The target is the putative HTH-type transcriptional regulator YbaQ, from bacteria.

Target sequence: MTIKRDDIDKRKVDFSDVRSGRRLPPVHPGEILRDEFLTPMGISVYELANAIKVPRSRTNDIVLGRRAITTDTAMRLGRYFGVSPEFWINLQARYDLDVADRTVRRRIEQEVAPRAA

Starting nanobody, numbered sequentially along the chain: EVQLVESGGGLVQPGGSLRLSCAASGRTRGLLNMAWYRQAPGKGRELVAGIDLGGITYYADSVKGRFTISRDNAKNTLYLQMNSLRPEDTAVYYCVASSSVRAVINPDKESGYPYWGQGTLVTVSS

A model of the two together, with the target as the first chain:
């Protein structure tokens, strides 16, 4: 019996908790794309944009951490690199929650009480 | 550049549970995939479970439904919760990691993991 990629692709998105014991900057998924995919593979932003059919400016903004990876872009990146779209979607969701924890958490906790059991 | 240290192994009765931990140190931000391999006496190494940086998990058929892999990125720690243990789960368990996209694509390819811990022994015996 072997592990098959399709078992991986059936997994639900899982992000249950964002902890903040130290105030490190949130890691944008564009940094992972740039530093762990593009740079080691020698792929330029312009080459990537052409390959996945996403505008160069949008692709550049993603790599610079200025723009979110949408589901459409995650699917294109997944197809191009051979990883599941969920890889990118989950990284984006984790980033969004980490940012929200630093910006809106206190207000939300003041406005919304936990539901009584 | 990356060091992996396993803990949590031991002797347990069939049907019991153990939780393995793997502390990663060094340049851990670029670890795109982490996994557990095991090697039973007289056998080759086999993939048990893995989890990528995006949190997508995968399991060998032999452990599916009994083992749960998880990863705490804030603590750089990998976990394997092993329930309903059987004698055939007896093995040395290795924490492994890779910064290569190839390990995310082909997680059951042992050569895709340059970083290995020393291993922790799990013995399931009545």
């Amino acid at each position: 019996m072997t592990i098959k990629r399709d078992d991986i692709d059936k997994r639900k998105v899982d992000f249950s908790d964002v902890r903040s014991g130290r105030r490190l900057p949130p890691v944008h998924p564009g940094e992972i794309l740039r530093d762990e995919f593009l740079t080691p593979m020698g792929i330029s932003v312009y080459e990537l944009a052409n390959a996945i059919k996403v505008p160069r400016s949008r692709t550049n903004d993603i790599v610079l951490g200025r723009r979110a990876i949408t589901t459409d872009t995650a699917m294109r990146l997944g197809r191009y690199f051979g990883v599941s779209p969920e890889f990118w979607i989950n990284l984006q969701a984790r980033y969004d929650l980490d940012v929200a924890d630093r910006t809106v958490r206190r207000r939300i906790e003041q406005e919304v009480a936990p539901r009584a059991a | 550049e990356v060091q992996l240290v396993e803990s949590g192994g031991g002797l347990v009765q069939p049907g019991g549970s153990l939780r393995l931990s793997c502390a990663a140190s060094g340049r851990t931000r670029g670890l795109l995939n982490m996994a557990w391999y095991r090697q039973a006496p007289g056998k080759g190494r086999e993939l048990v479970a893995g989890i990528d940086l995006g949190g997508i998990t995968y399991y060998a058929d032999s452990v599916k439904g009994r083992f749960t892999i998880s990863r705490d990125n804030a603590k750089n720690t990998l976990y394997l919760q092993m329930n309903s243990l059987r004698p055939e789960d007896t093995a040395v368990y290795y924490c492994v990691a890779s910064s290569s996209v190839r390990a995310v694509i082909n997680p059951d390819k042992e050569s895709g993991y340059p970083y290995w811990g020393q291993g922790t022994l799990v013995t399931v015996s009545s």

All structures and binding outcomes here are computational predictions, and none comes from an experiment.

## Leucine at 101

What does p.Val101Leu do in the nanobody's CDR3 loop? It is predicted to destabilize the complex, so the starting design remains the current lead. Binder Val101 rests against target Phe37, while the leucine design yields no reliable pose. Both side chains are hydrophobic, so the trouble may be leucine's longer reach.

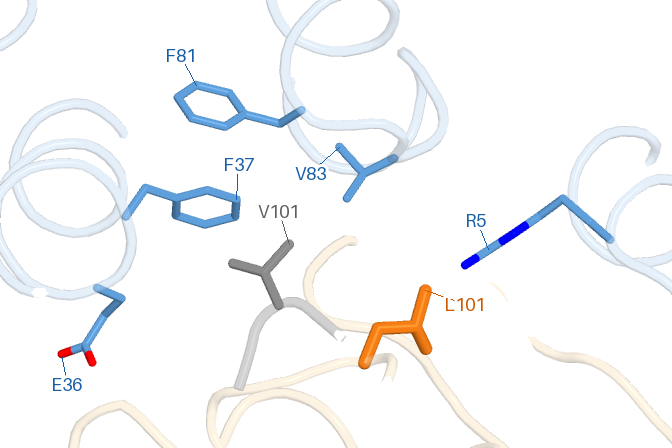
The p.Val101Leu swap overlaid on the earlier pose near target Phe37 and Val83, with the old side chain gray, the new one orange and target residues blue. Throughout, dashed lines are the polar contacts of just the one model drawn; the text goes by what most predictions agree on, which may be fewer bonds.

## Histidine at 32

How does CDR1 respond to p.Leu32His? The swap is predicted to be harmful and is dropped. Binder Leu32 nestles against target Glu36 and Phe37, and with histidine the nanobody cannot be placed confidently. A rigid, polar ring is plausibly a poorer partner for phenylalanine than leucine's oily side chain.

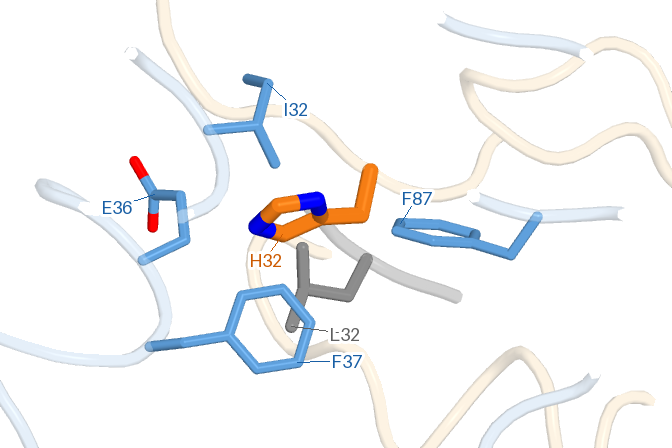
The p.Leu32His swap beside target Ile32, Glu36, Phe37 and Phe87.

## Asparagine at 29

What about p.Arg29Asn, also in CDR1? This design is predicted to destabilize the complex, leaving the current lead in place. Binder Arg29 forms a salt bridge with target Glu31. The variant has no dependable pose to inspect, but asparagine is short and neutral, so losing that charge pairing is a likely explanation.

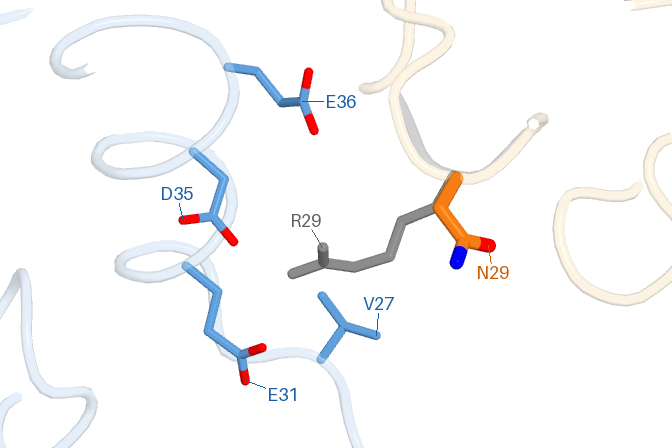
The p.Arg29Asn swap overlaid on the earlier pose, with target Val27, Glu31, Asp35 and Glu36.

## Asparagine at 59

Does p.Tyr59Asn in CDR2 make a difference? It is predicted to be harmless but brings no gain, so tyrosine stays. Neither residue keeps a consistent contact with the target, which may explain the tolerance. The nanobody does shift, and the backbone hydrogen bond linking binder Leu53 to target Arg94 disappears at no evident cost.

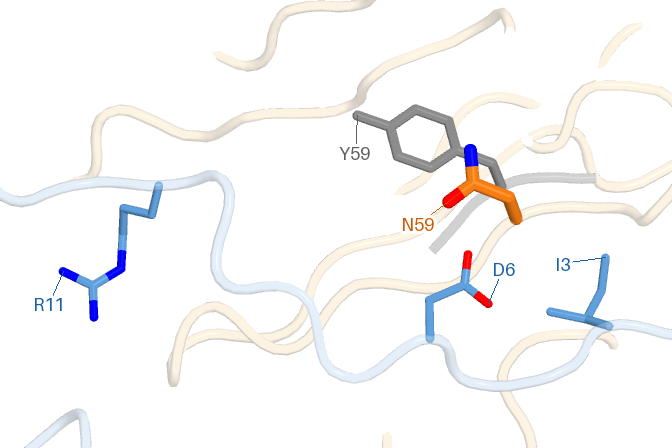
The p.Tyr59Asn swap, shown with target Ile3, Asp6 and Arg11.

## Glutamate at 54

What happens when CDR2 receives p.Gly54Glu? The change is predicted to be harmful, and the current lead keeps its glycine. The backbone of binder Gly54 hydrogen-bonds to target Asn90, whereas the glutamate design finds no convincing pose. Glycine can approach a surface closely and adopt unusual backbone angles, and a side chain could interfere with either.

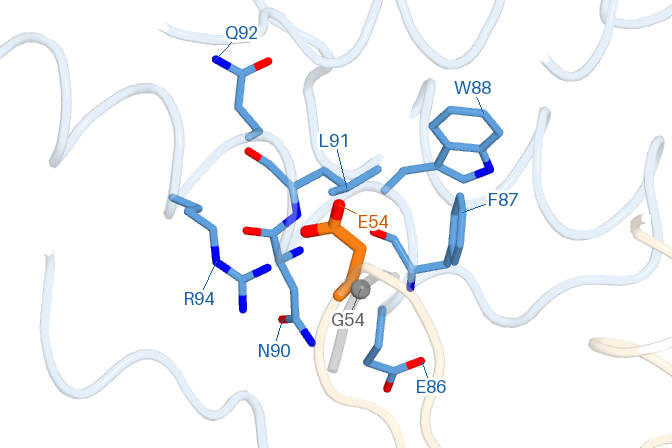
The p.Gly54Glu swap overlaid on the earlier pose, near target Glu86, Phe87, Asn90 and Leu91.

## Arginine at 52, leucine at 105

How do p.Asp52Arg in CDR2 and p.Ile105Leu in CDR3 fare together? The pair is predicted to destabilize the complex, and neither is kept. In the current lead, binder Asp52 lies against target Phe87, and binder Ile105 only grazes target Phe81, Gly82 and Val83.

The new design's placement is uncertain. Replacing a short acid with a long, positive side chain is the more drastic change, but this design cannot tell us which swap is responsible.

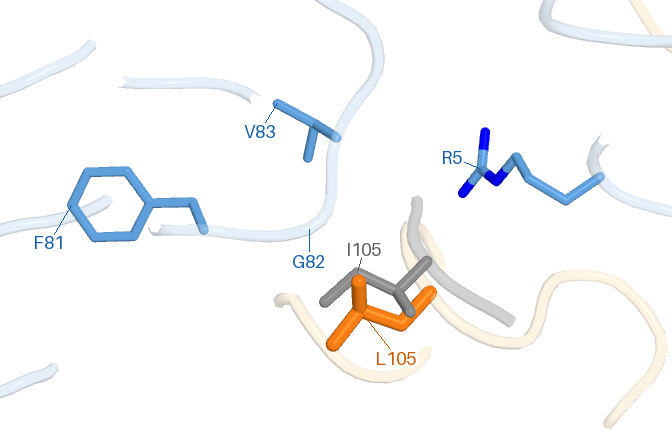
The p.Ile105Leu swap overlaid on the earlier pose, with target Arg5, Phe81, Gly82 and Val83.

## Glutamate at 108

What comes of p.Asp108Glu in CDR3? It is predicted to be neutral, so the current lead stands. The swap preserves the negative charge and lengthens the side chain by a carbon. Although the pose moves, neither acid engages the target steadily, which fits the unchanged outcome.

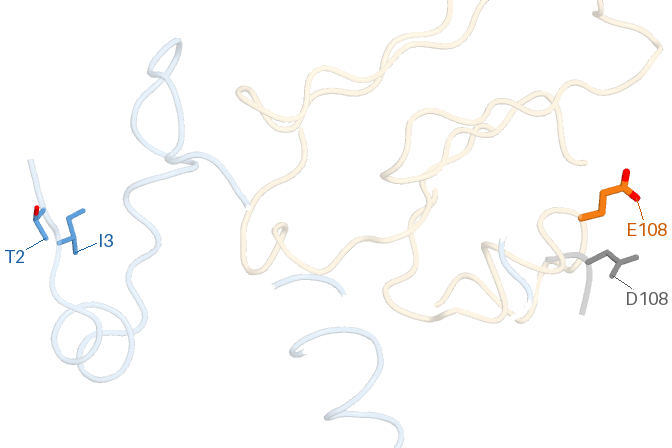
The p.Asp108Glu swap, shown with target Thr2 and Ile3.

## Arginine at 105

How does the CDR3 swap p.Ile105Arg play out? It is predicted to stabilize the complex, and this design becomes the current lead. Binder Ile105 merely brushes target Phe81, Gly82 and Val83. In a shifted pose, Arg105 hydrogen-bonds to the backbone of target Phe81 and settles against Gly82.

Arginine carries hydrogen-bond donors at the end of a long, flexible stem, which probably lets it use a backbone oxygen that isoleucine cannot. Even a hydrophobic stretch of a target offers polar partners along its main chain.

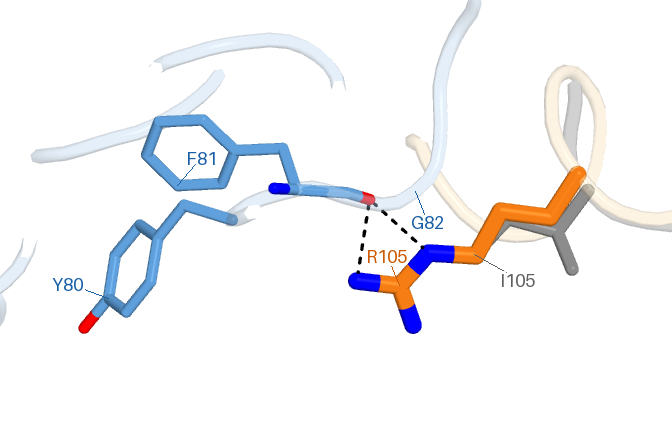
The p.Ile105Arg swap near target Tyr80, Phe81 and Gly82, with the old binder overlaid on the new pose.

## Leucine at 104

With Arg105 in place, what does the neighboring p.Val104Leu do? This swap is predicted to be helpful and joins the current lead. Binder Val104 touches target Val83. As the pose adjusts, Leu104 keeps that contact and also reaches target Phe87, suggesting that its extra length buries more hydrophobic surface.

The same valine-to-leucine exchange is predicted to be harmful at binder position 101. The value of an added carbon seems to depend on the space around it.

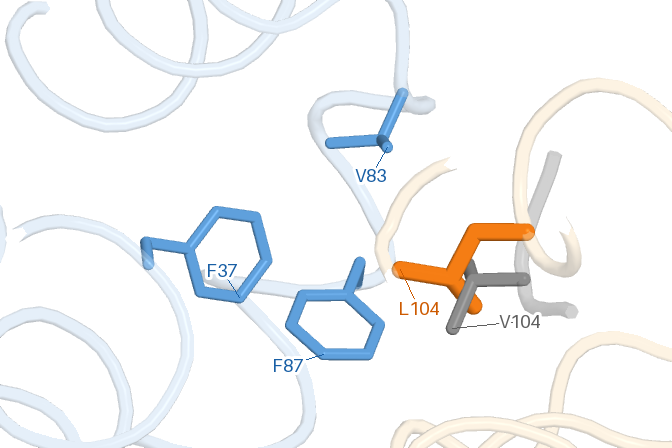
The p.Val104Leu swap among target Phe37, Val83 and Phe87.

## Methionine at 33, asparagine at 58

What follows from combining p.Asn33Met in CDR1 with p.Tyr58Asn in CDR2? Together they are predicted to stabilize the complex, and both enter the current lead. Neither position has a lasting target contact before or after. Elsewhere, a salt bridge that the previous lead makes between binder Arg29 and target Asp35 is lost. The contacts do not explain the gain, and neither swap can be credited alone.

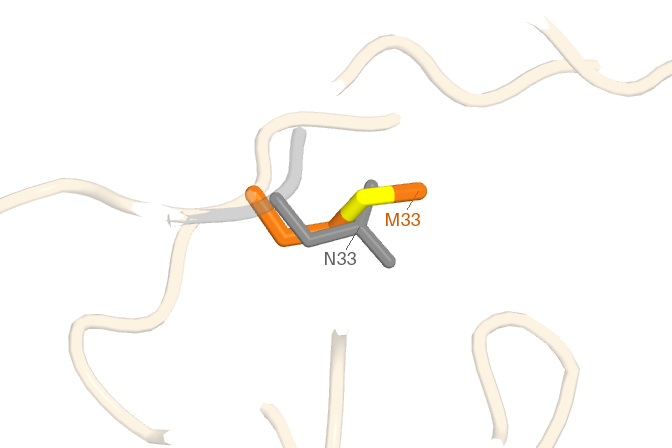
The p.Asn33Met swap, with no target residue near enough to draw.

## Proline at 101

How does CDR3 take p.Val101Pro? Proline is predicted to be harmless, with no clear advantage, so valine is retained. In the current lead, binder Val101 sits against target Phe37 and Met41, and Pro101 does the same. Meanwhile, binder Arg29 gains hydrogen bonds to the backbone of target Pro25 and Pro26, and binder Leu53 loses contact with target Phe87.

Those changes may offset each other. Taken with the earlier leucine design, the result suggests that position 101 suits a compact, nonpolar residue.

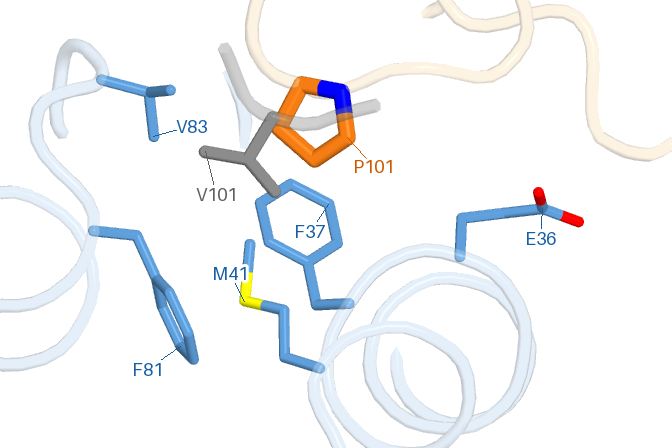
The p.Val101Pro swap beside target Phe37, Met41 and Phe81.

## Glycine at 99, glutamate at 105

What is the effect of p.Ser99Gly and p.Arg105Glu, both in CDR3? They are predicted to destabilize the complex severely and are discarded. Binder Ser99 skims target Glu36, while Gly99 has no regular partner. Binder Arg105 hydrogen-bonds to the backbone of target Phe81, a residue Glu105 scarcely reaches. The salt bridge from binder Arg29 to target Asp35 returns without rescuing the design.

A charged glutamate cannot donate a hydrogen bond to a backbone oxygen, which offers one explanation. Glycine might also loosen the loop, and the two effects cannot be separated here.

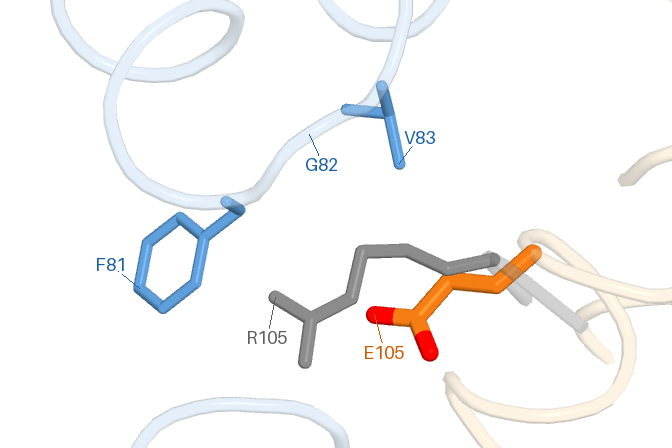
The p.Arg105Glu swap next to target Phe81, Gly82 and Val83.

## Glutamine at 54

Back in CDR2, how does p.Gly54Gln compare with the current lead? It is predicted to be very harmful, so glycine stays. Binder Gly54 makes its backbone hydrogen bond to target Asn90, but no trustworthy pose emerges with glutamine. Since neutral glutamine and negative glutamate both fare poorly, bulk or backbone geometry is a likelier cause than charge alone.

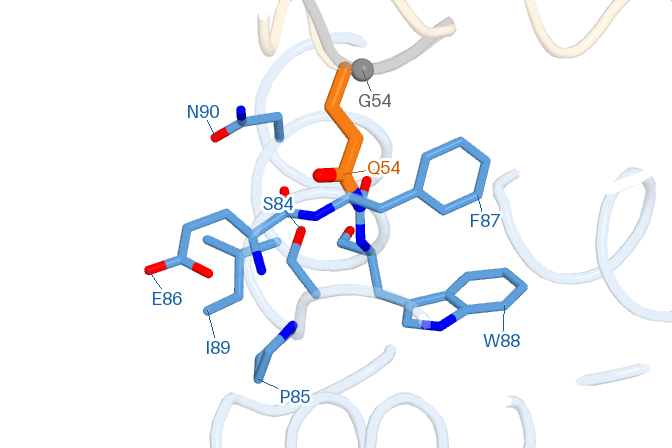
The p.Gly54Gln swap overlaid on the earlier pose, near target Glu86, Phe87 and Asn90.

## Tyrosine at 29, isoleucine at 104

Where do p.Arg29Tyr in CDR1 and p.Leu104Ile in CDR3 take the design? The combination is predicted to destabilize the complex greatly and is set aside. In the current lead, binder Arg29 pairs with target Glu31, and binder Leu104 presses against target Val83 and Phe87.

The variant's pose is too uncertain to read. Tyrosine cannot supply arginine's positive charge, and isoleucine branches closer to the backbone than leucine does, so either swap could contribute.

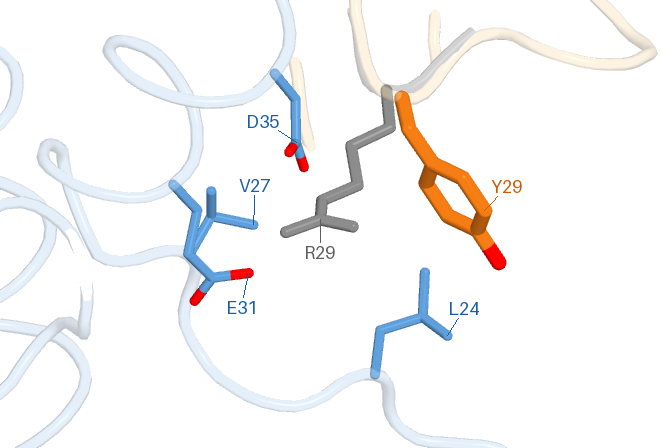
The p.Arg29Tyr swap overlaid on the earlier pose, with target Leu24, Val27, Glu31 and Asp35.

## Phenylalanine at 32, valine at 53

What if p.Leu32Phe in CDR1 accompanies p.Leu53Val in CDR2? This pairing is predicted to be strongly harmful, and both leucines stay. Binder Leu32 meets target Glu36 and Phe37, while binder Leu53 fits among target Ile32, Phe87 and Leu91. With the swaps, the nanobody has no credible placement. Phenylalanine may crowd one spot or valine may leave a gap at the other, though neither is tested alone.

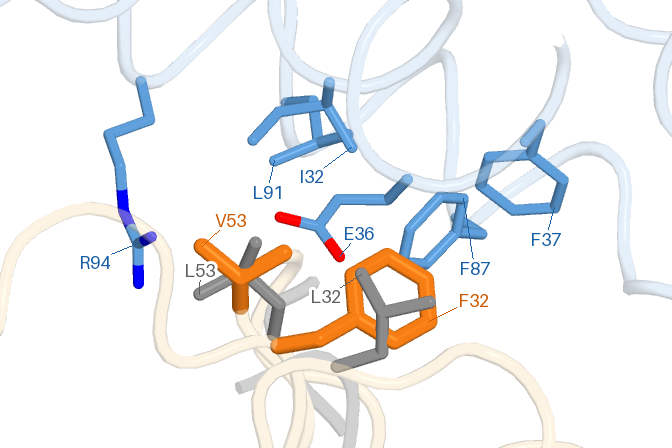
The p.Leu32Phe and p.Leu53Val swaps among target Ile32, Glu36, Phe37, Phe87 and Leu91.

## The best design and what YbaQ wants

The best design overall carries p.Asn33Met, p.Tyr58Asn, p.Val104Leu and p.Ile105Arg. It is predicted to form a far more stable complex than the starting nanobody, with moderate confidence in the modelled interface.

Its sequence: EVQLVESGGGLVQPGGSLRLSCAASGRTRGLLMMAWYRQAPGKGRELVAGIDLGGITNYADSVKGRFTISRDNAKNTLYLQMNSLRPEDTAVYYCVASSSVRALRNPDKESGYPYWGQGTLVTVSS

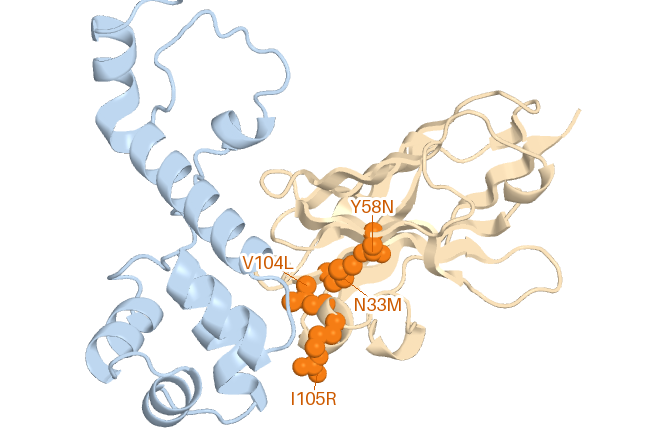
The whole final complex, with the target pale blue, the binder pale orange and side chains that differ from the start as orange spheres.

The predictions favor well-fitted nonpolar side chains over the target's hydrophobic patch around Phe37, Val83 and Phe87. On the binder, that means leucine at 32, 53 and 104, and compact valine or proline at 101. Binder Asp52 and Ile56 also lie against target Phe87, but no single swap establishes their preferences.

Around that patch, they favor binder Arg29 for its charge pairing with target Glu31, Arg105 for its hydrogen bond to the backbone of target Phe81, and Gly54 for its backbone bond to target Asn90. Binder Met33 and Asn58 are favored as a pair, despite making no steady target contact.

The predictions argue against histidine at binder position 32, asparagine at 29, leucine at 101, and glutamate or glutamine at 54. Arginine at 52, glutamate at 105 and reshaping the leucines at 32, 53 and 104 also look risky, although that evidence comes from paired swaps.